User: The target is a C40 family peptidase from Limnohabitans radicicola: MKVTADDVVRTARSWLGTPYHHQGRLKGVGVDCAGLLVGVAQELGLSDFDVMGYTMRPDGESLRRHCDMQMKSITREELAAGDVLLFTFDAHPGHLGILSTPEHLIHAYLPRRKVVEHGMDAWWWAQAAGFYRFPGVH

The starting minibinder is: MTVQEKLDRAADLMGENGPVGHMLEKIQEAIEYMGGDEATLRRLLREARRHLASARRNVRSEADERAVEAYEVMIEALEQAIAQN

The two are predicted to dock like this:
């Protein structure tokens, strides 16, 4: 069974409103930025996505290593809806989100205290430090 | 208003503004998940004040005015959190 980019976006949107919780992985109950990606991958049957590799509070280097190990690294030119962005902030651990349209991000976002979808301004694009595709997504 | 109520207001004002949201994220993390360490809060207060000064110099739109107000509210929240510490 093939998983499409549309399947990823639809699944990610089903998490909208899930409260933000450190290390949370439970849809509707609590999730953090890595937990959202893990949850979406698990719902889609992307069974080799290793949830044990995401520790209590990933930092930027740890998060990049896990993304590199678990997903296909892609170029900015290949980036499309359904793909994953890794953000690296100078003063904070890295962050993860799923691109839902060419210009919108779905992520567990602490300032909003839940999973949200919003447009990316130039600042968000400037913070993007890695682009990834879930394994098995066509 | 409580510290958290002020942070929630700042979140409403920020809209989709990336830099404002990032500043708010750091404050929320410091208060909620890092124990509210006073040295950390004072560092964030200095940072927020720098952002406010810059934002005030660059107001061109209603969105910029909301960003200024968001930073002002964040500073109030930080001052309150420090005072309660």
């Amino acid at each position: 069974m093939k998983v499409t980019a549309d399947d990823v976006v639809r699944t990610a949107r089903s998490w909208l409103g899930t409260p933000y919780h450190h290390q949370g992985r439970l849809k509707g109950v609590g999730v953090d930025c890595a937990g959202l990606l893990v949850g979406v991958a698990q719902e889609l049957g992307l069974s080799d996505f290793d949830v044990m590799g995401y520790t209590m509070r990933p930092d930027g280097e740890s998060l990049r290593r896990h993304c590199d190990m678990q997903m296909k690294s892609i170029t900015r030119e290949e980036l499309a809806a359904g793909d994953v962005l890794l953000f690296t902030f100078d003063a904070h651990p890295g962050h993860l989100g799923i691109l839902s349209t060419p210009e919108h991000l779905i992520h567990a976002y602490l300032p909003r205290r839940k999973v949200v979808e919003h447009g990316m301004d130039a600042w968000w694009w400037a913070q993007a430090a890695g682009f990834y595709r879930f394994p098995g997504v066509h | 208003m409580t510290v958290q109520e002020k942070l929630d207001r700042a979140a409403d004002l920020m809209g989709e503004n990336g830099p404002v949201g990032h500043m708010l994220e750091k404050i929320q993390e410091a208060i909620e998940y890092m124990g509210g360490d006073e040295a950390t809060l004072r560092r964030l207060l200095r940072e927020a004040r720098r952002h406010l000064a810059s934002a005030r110099r660059n107001v061109r739109s209603e969105a910029d005015e909301r960003a200024v107000e968001a930073y002002e509210v964040m500073i109030e929240a930080l001052e309150q959190a420090i005072a309660q510490n």

Where do they meet?

Model: The binder's second helix lies across target L110 and P111, reaching target W123 at one end and target Y20 and H22 at the other. Binder E29 and E32 form salt bridges with target R57 and R113, respectively, while M14, in the preceding loop, rests against target P111 and R112. All structures and binding effects here are computed, not measured.

User: Is it correct to say that Q4T with Y33I outperforms the start?

Model: Yes, it is predicted to bind better, and it becomes the running best. In helix 1, T4 grazes target R113 as glutamine did. In helix 2, the smaller I33 keeps target H22 but gives up target Y20 and L110. Hydrogen bonds from the binder's loop also disappear, so the contacts don't explain the gain.

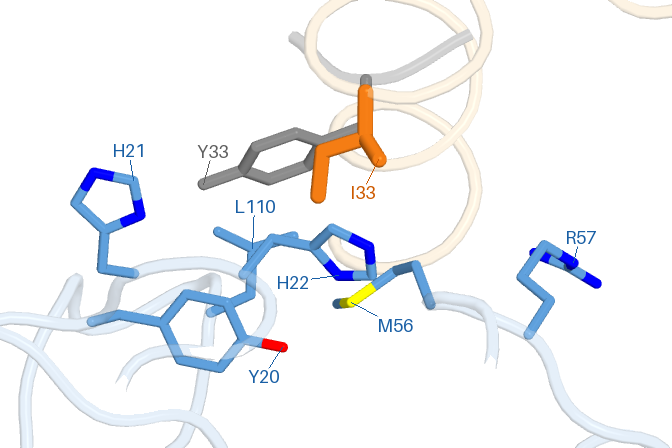
Y33I, with the old side chain gray and the new one orange, near target Y20, H22 and L110 in blue. The close-ups each come from a single predicted structure, whose polar contacts are dashed; the text goes by what most predictions agree on, which may be fewer bonds.

User: Assuming G15W with G18H were built, would it beat the running best?

Model: Probably not; it is predicted to fall far short. Both loop glycines only skim the target, whereas W15 meets target Y109, R112 and H118, and H18 meets target D121, W123 and W124. However, binder M14 loses target R112. The loop may need glycine's small size or backbone freedom.

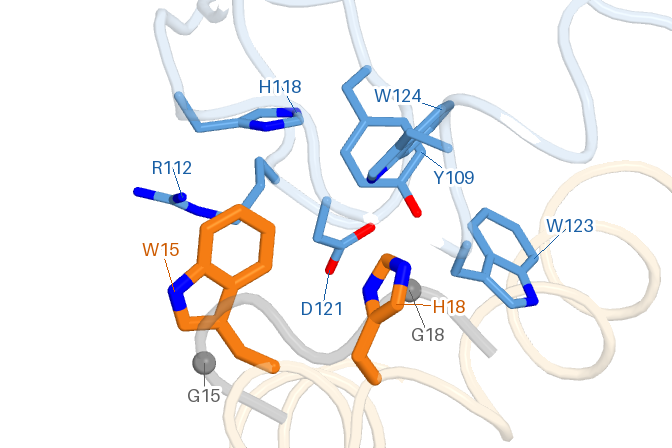
G15W and G18H near target Y109, R112, H118, D121, W123 and W124.

User: A11R, Q28V and E32R: good idea or bad idea for binding?

Model: Bad idea; predicted binding drops sharply. No reliable pose emerges. Previously, binder Q28 lay against target L110 and E32 paired with target R113. New arginines near that positive patch could cause repulsion.

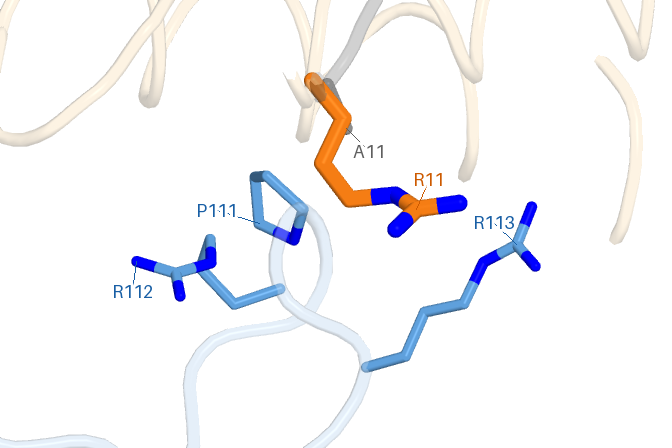
A11R beside target P111, R112 and R113.

User: Are M14E, L24W and E29Y bad news for binding?

Model: Yes, modelled binding suffers greatly. The binder cannot be placed with confidence. Its M14 and L24 normally share target P111, and adding charge or bulk may spoil that nonpolar fit. E29Y also removes the acid paired with target R57.

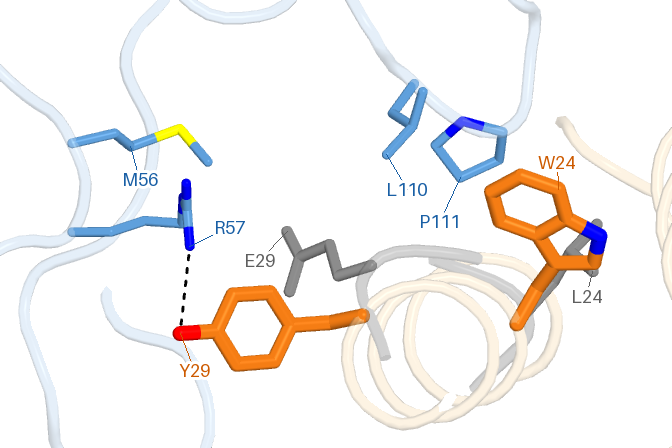
E29Y and L24W near target M56, R57, L110 and P111.

User: Where does M14R with E32R stand relative to the running best?

Model: Far behind it in the predictions, with no dependable pose. Binder M14 lay against target P111 and R112, and E32 paired with target R113, so both edits probably bring positive charge toward positive charge.

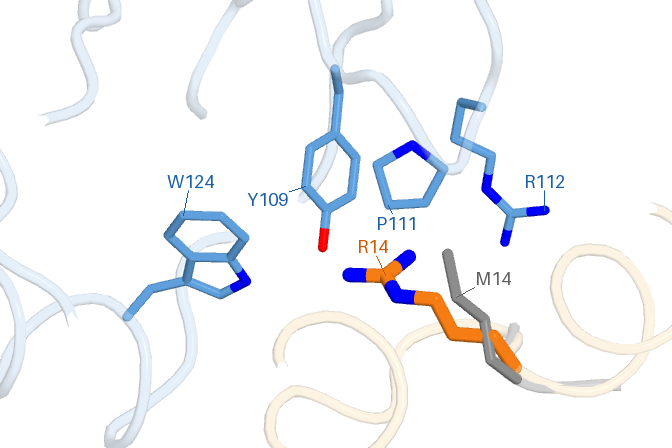
M14R, laid onto the earlier design's pose, near target Y109, P111, R112 and W124.

User: Is it correct that D8W, K26Q and E32I together outperform the running best?

Model: No, they are predicted to underperform badly. In the running best, binder D8 and E32 pair with target R113, and K26 with target D90. Now W8 leans on R113, Q26 hydrogen-bonds to target H92, and I33 finds no lasting partner. These contacts seem a poor trade for the salt bridges.

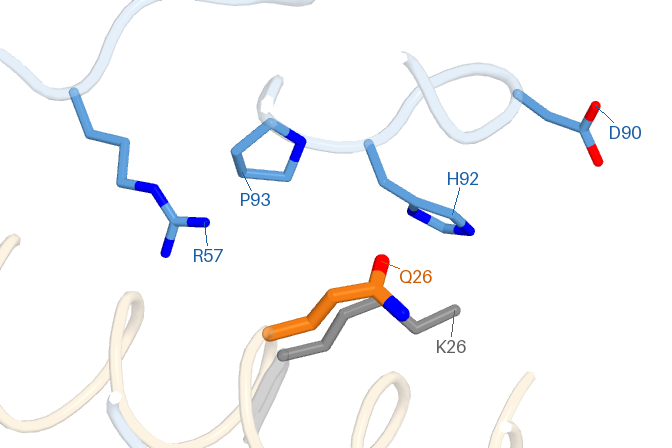
K26Q near target R57, D90, H92 and P93.

User: If E25D with E32D were built, would it beat the running best?

Model: Probably not; it is expected to fall short. Binder D25 still touches target P111, and D32 still pairs with target R113. Aspartate's shorter reach might strain the fit, but the unchanged partners offer no clear explanation.

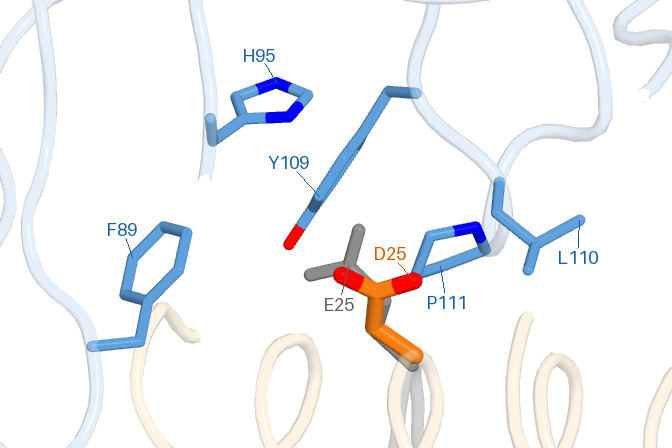
E25D near target F89, H95, Y109 and P111.

User: P19M, Q28Y and E47K: good idea or bad idea?

Model: Neither, really. Predicted binding holds steady, and the edits are not kept. Binder M19 retains target W123, and Y28 extends from target L110 to P111 and R113. In helix 3, K47 turns a like-charge encounter with target D90 into a salt bridge, while binder E29 loses its bridge to target R57. Added contacts need not improve a design.

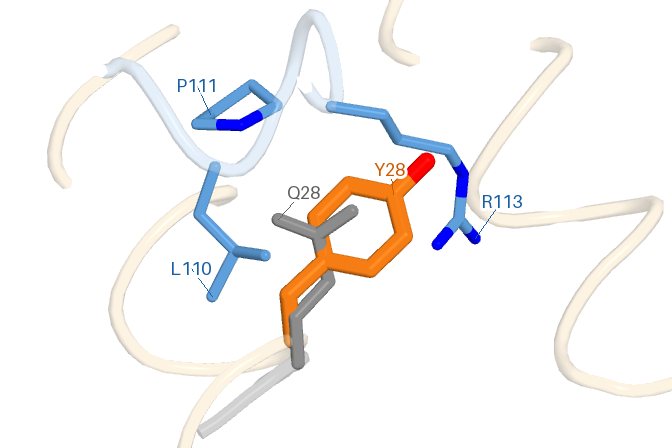
Q28Y beside target L110, P111 and R113.

User: Are E25R, K26E and E32R bad news for binding?

Model: Yes, predicted binding suffers heavily. The pose is uncertain, but the reversed charges would set binder E26 against target D90 and R32 against target R113, plausibly turning attraction into repulsion.

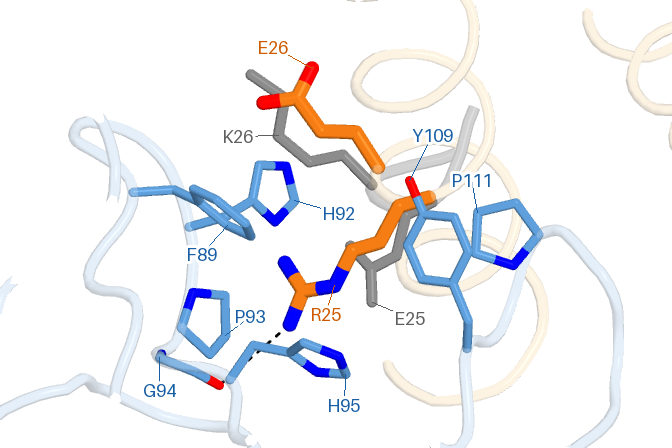
E25R and K26E near target F89, H92, H95, Y109 and P111.

User: Where does the design with E25K, K26E and E32R stand?

Model: Far behind the running best, as modelled. Binder K25 keeps target P111 and adds H95, but E26 sits near target D90 and R32 near target R113. Like charges replace salt bridges, which supports repulsion as a cause without isolating any edit.

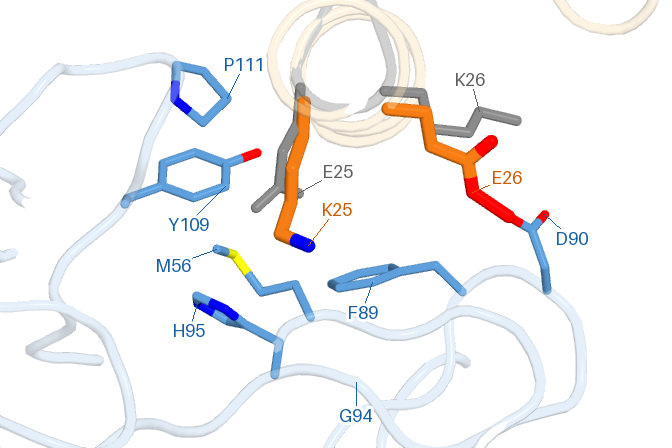
E25K and K26E near target D90, H95 and P111.

User: Is it correct to say that E16H, G21I and E32M outperform the running best?

Model: No, computed binding is much weaker, and no trustworthy pose emerges. Binder E16 had rested on target H118, and G21 lay close to target Y109 and P111, where isoleucine may not fit. Neutral M32 cannot keep the salt bridge to target R113.

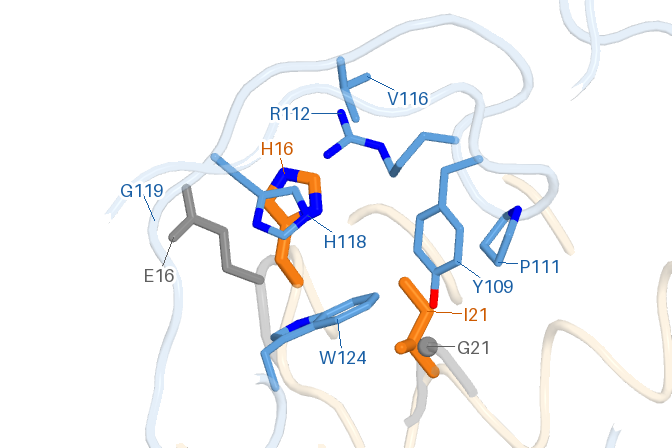
E16H and G21I near target Y109, P111, R112 and H118.

User: Assuming D8E with A11P were built, would it beat the running best?

Model: Probably not; the prediction puts it far short. Binder E8 keeps the salt bridge to target R113, and P11 makes a backbone hydrogen bond to target R112, where alanine only brushed target P111. These contacts don't account for the drop, though proline may distort helix 1.

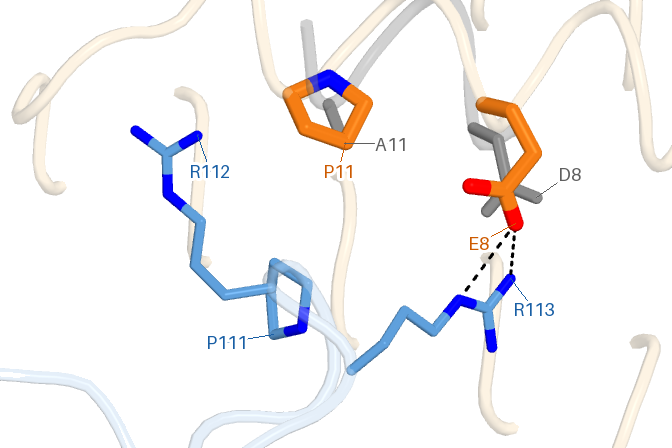
D8E and A11P beside target P111, R112 and R113.

User: E25F, E29Q and M34G: good idea or bad idea for binding?

Model: Good idea; predicted affinity rises, and this becomes the running best. Where binder E25 touched target P111, F25 nestles among target F89, H95, Y109, P111 and W124. Binder Q29 gives up the salt bridge to target R57, and loop residue 34 remains peripheral. The pose shifts, with binder H22 hydrogen-bonding to target D121 and K26 settling on target W123. A phenyl ring plausibly suits this aromatic pocket better than a carboxylate does, though the edits share the credit.

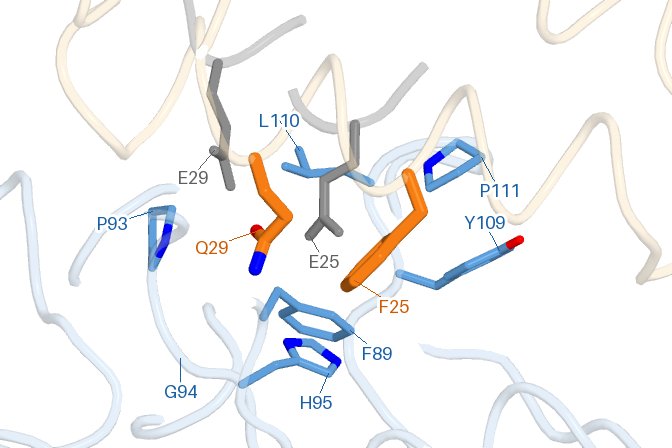
E25F and E29Q among target F89, H95, Y109, L110 and P111.

User: Are A11E, K26E and A30T bad news for binding?

Model: No, the prediction is neutral, and the running best stays. Binder E11 gains a salt bridge to target R113 as D8 loses its own, and T30 has no stable contact. Binder E26 lies against target F89 and W123. Reversing that charge may be tolerable now because K26 no longer pairs with target D90 in the running best.

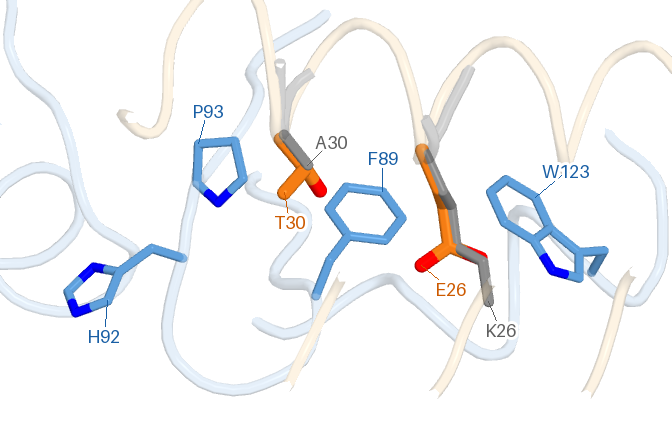
K26E and A30T near target F89, H92, P93 and W123.

User: Where does L24S with L44Q stand relative to the running best?

Model: Far behind it in predicted binding. In helix 3, Q44 stays against target H92 and adds a hydrogen bond, but the small S24 hardly reaches target P111, which leucine covered. Binder M14 also loses target P111 and R112, suggesting that the nonpolar cluster comes apart.

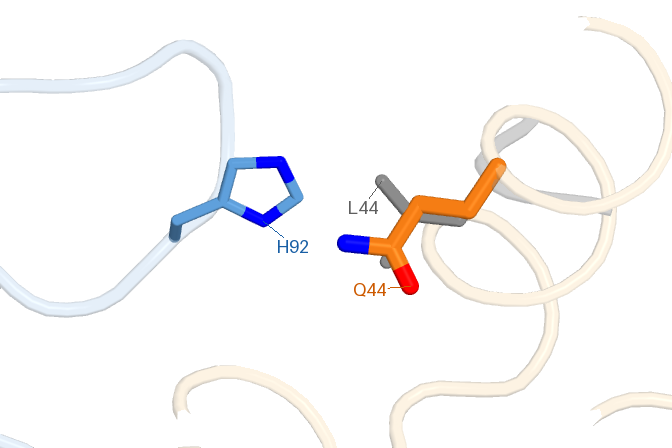
L44Q beside target H92.

User: Is it correct that I33V with L44Y outperforms the running best?

Model: No, predicted performance is on par, so neither edit is kept. Binder I33 fits against target Y20, H22, P58, P93 and L110, while V33 only skims that area. Binder Y44 trades target H92 for a hydrogen bond to D90. The effects may cancel, or both may be small.

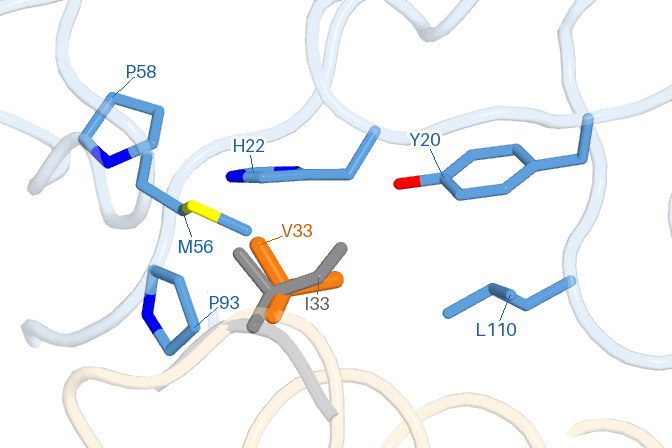
I33V near target Y20, H22, P58, P93 and L110.

User: If A11L, F25H and I33W were built together, would they beat the running best?

Model: Probably not; they are expected to fall far short. Binder L11 lies on target P111 and R112, the more polar H25 loses target H95, P111 and W124, and W33 moves onto target F89, Y109 and P111. The pose shifts and binder M14 and G15 lose their hold, perhaps displaced by the added bulk.

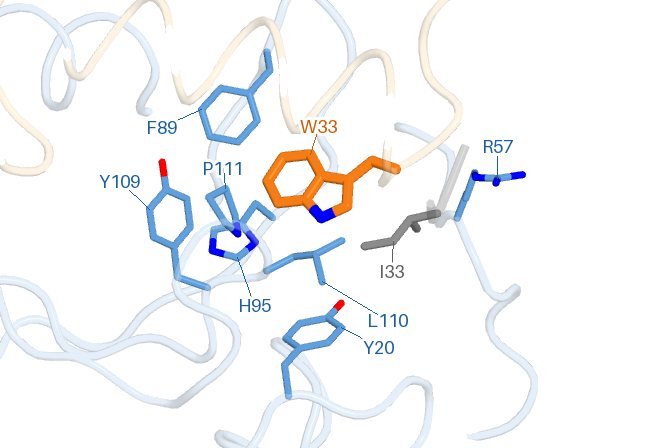
I33W near target R57, F89, Y109, L110 and P111.

User: A11W with N17V: good idea or bad idea?

Model: Bad idea; computed binding drops steeply. In the binder's loop, N17 hydrogen-bonds to target D121, W124 and the backbone of G119, which valine's side chain cannot do. Binder W11 covers target Y109, P111 and R112 while M14 loses its contacts there, so the two may compete for space.

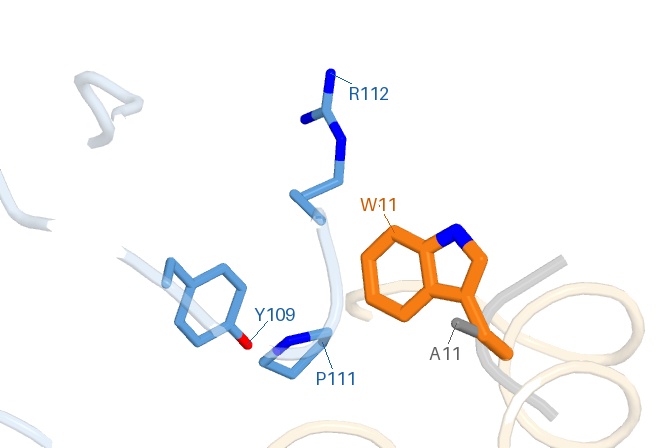
A11W beside target Y109, P111 and R112.

User: Is L24Y with F25L bad news for binding?

Model: Yes, predicted binding suffers severely, and the pose is unresolved. Tyrosine may be too large where binder L24 met target P111, and leucine may fill the aromatic pocket less well than F25.

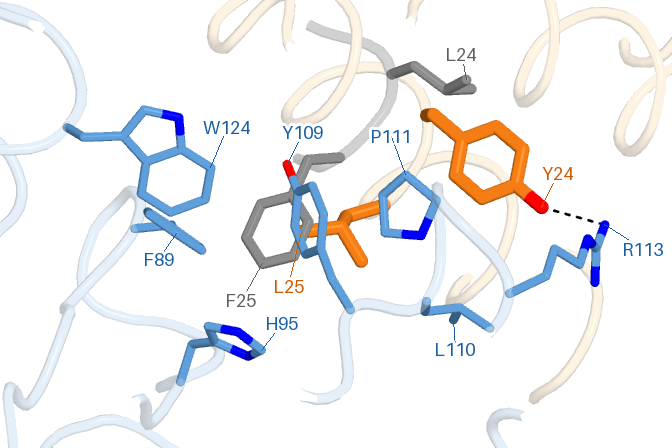
F25L and L24Y near target F89, H95, Y109, P111 and W124.

User: Which design is best overall?

Model: The one carrying Q4T, E25F, E29Q, Y33I and M34G, which has a confidently modelled interface and is predicted to bind far better than the start: MTVTEKLDRAADLMGENGPVGHMLFKIQQAIEIGGGDEATLRRLLREARRHLASARRNVRSEADERAVEAYEVMIEALEQAIAQN

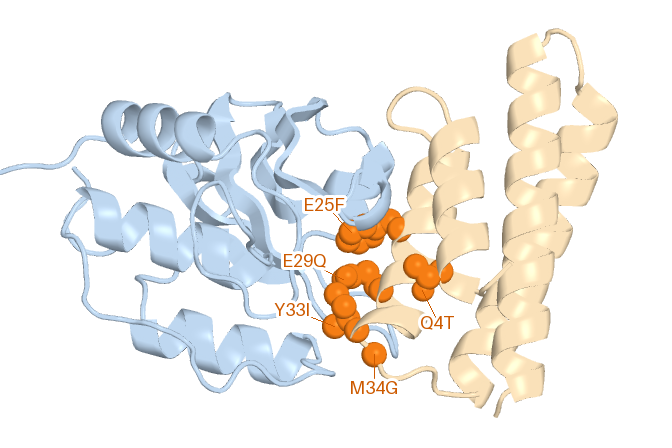
The final complex, with the target pale blue, the binder pale orange and the side chains that differ from the start as orange spheres.

User: What does this target want from a binder?

Model: The predictions favor a nonpolar center: phenylalanine at binder position 25 among target F89, H95, Y109 and W124, with binder M14 and L24 around target P111. At the edges, they favor acidic binder D8 and E32 facing target R113, a compact loop with G15 and a hydrogen-bonding N17, and a modest branched side chain at binder position 33. Binder position 26 appears to tolerate either charge in the final pose, and the salt bridge to target R57 seems dispensable.

They disfavor positive charge near target R112 and R113, proline in helix 1, and bulk at binder positions 11, 15 or 18 that may dislodge M14. Every design that replaces binder E32 is predicted to bind worse. Because the edits always come in groups, these preferences for individual positions remain inferences.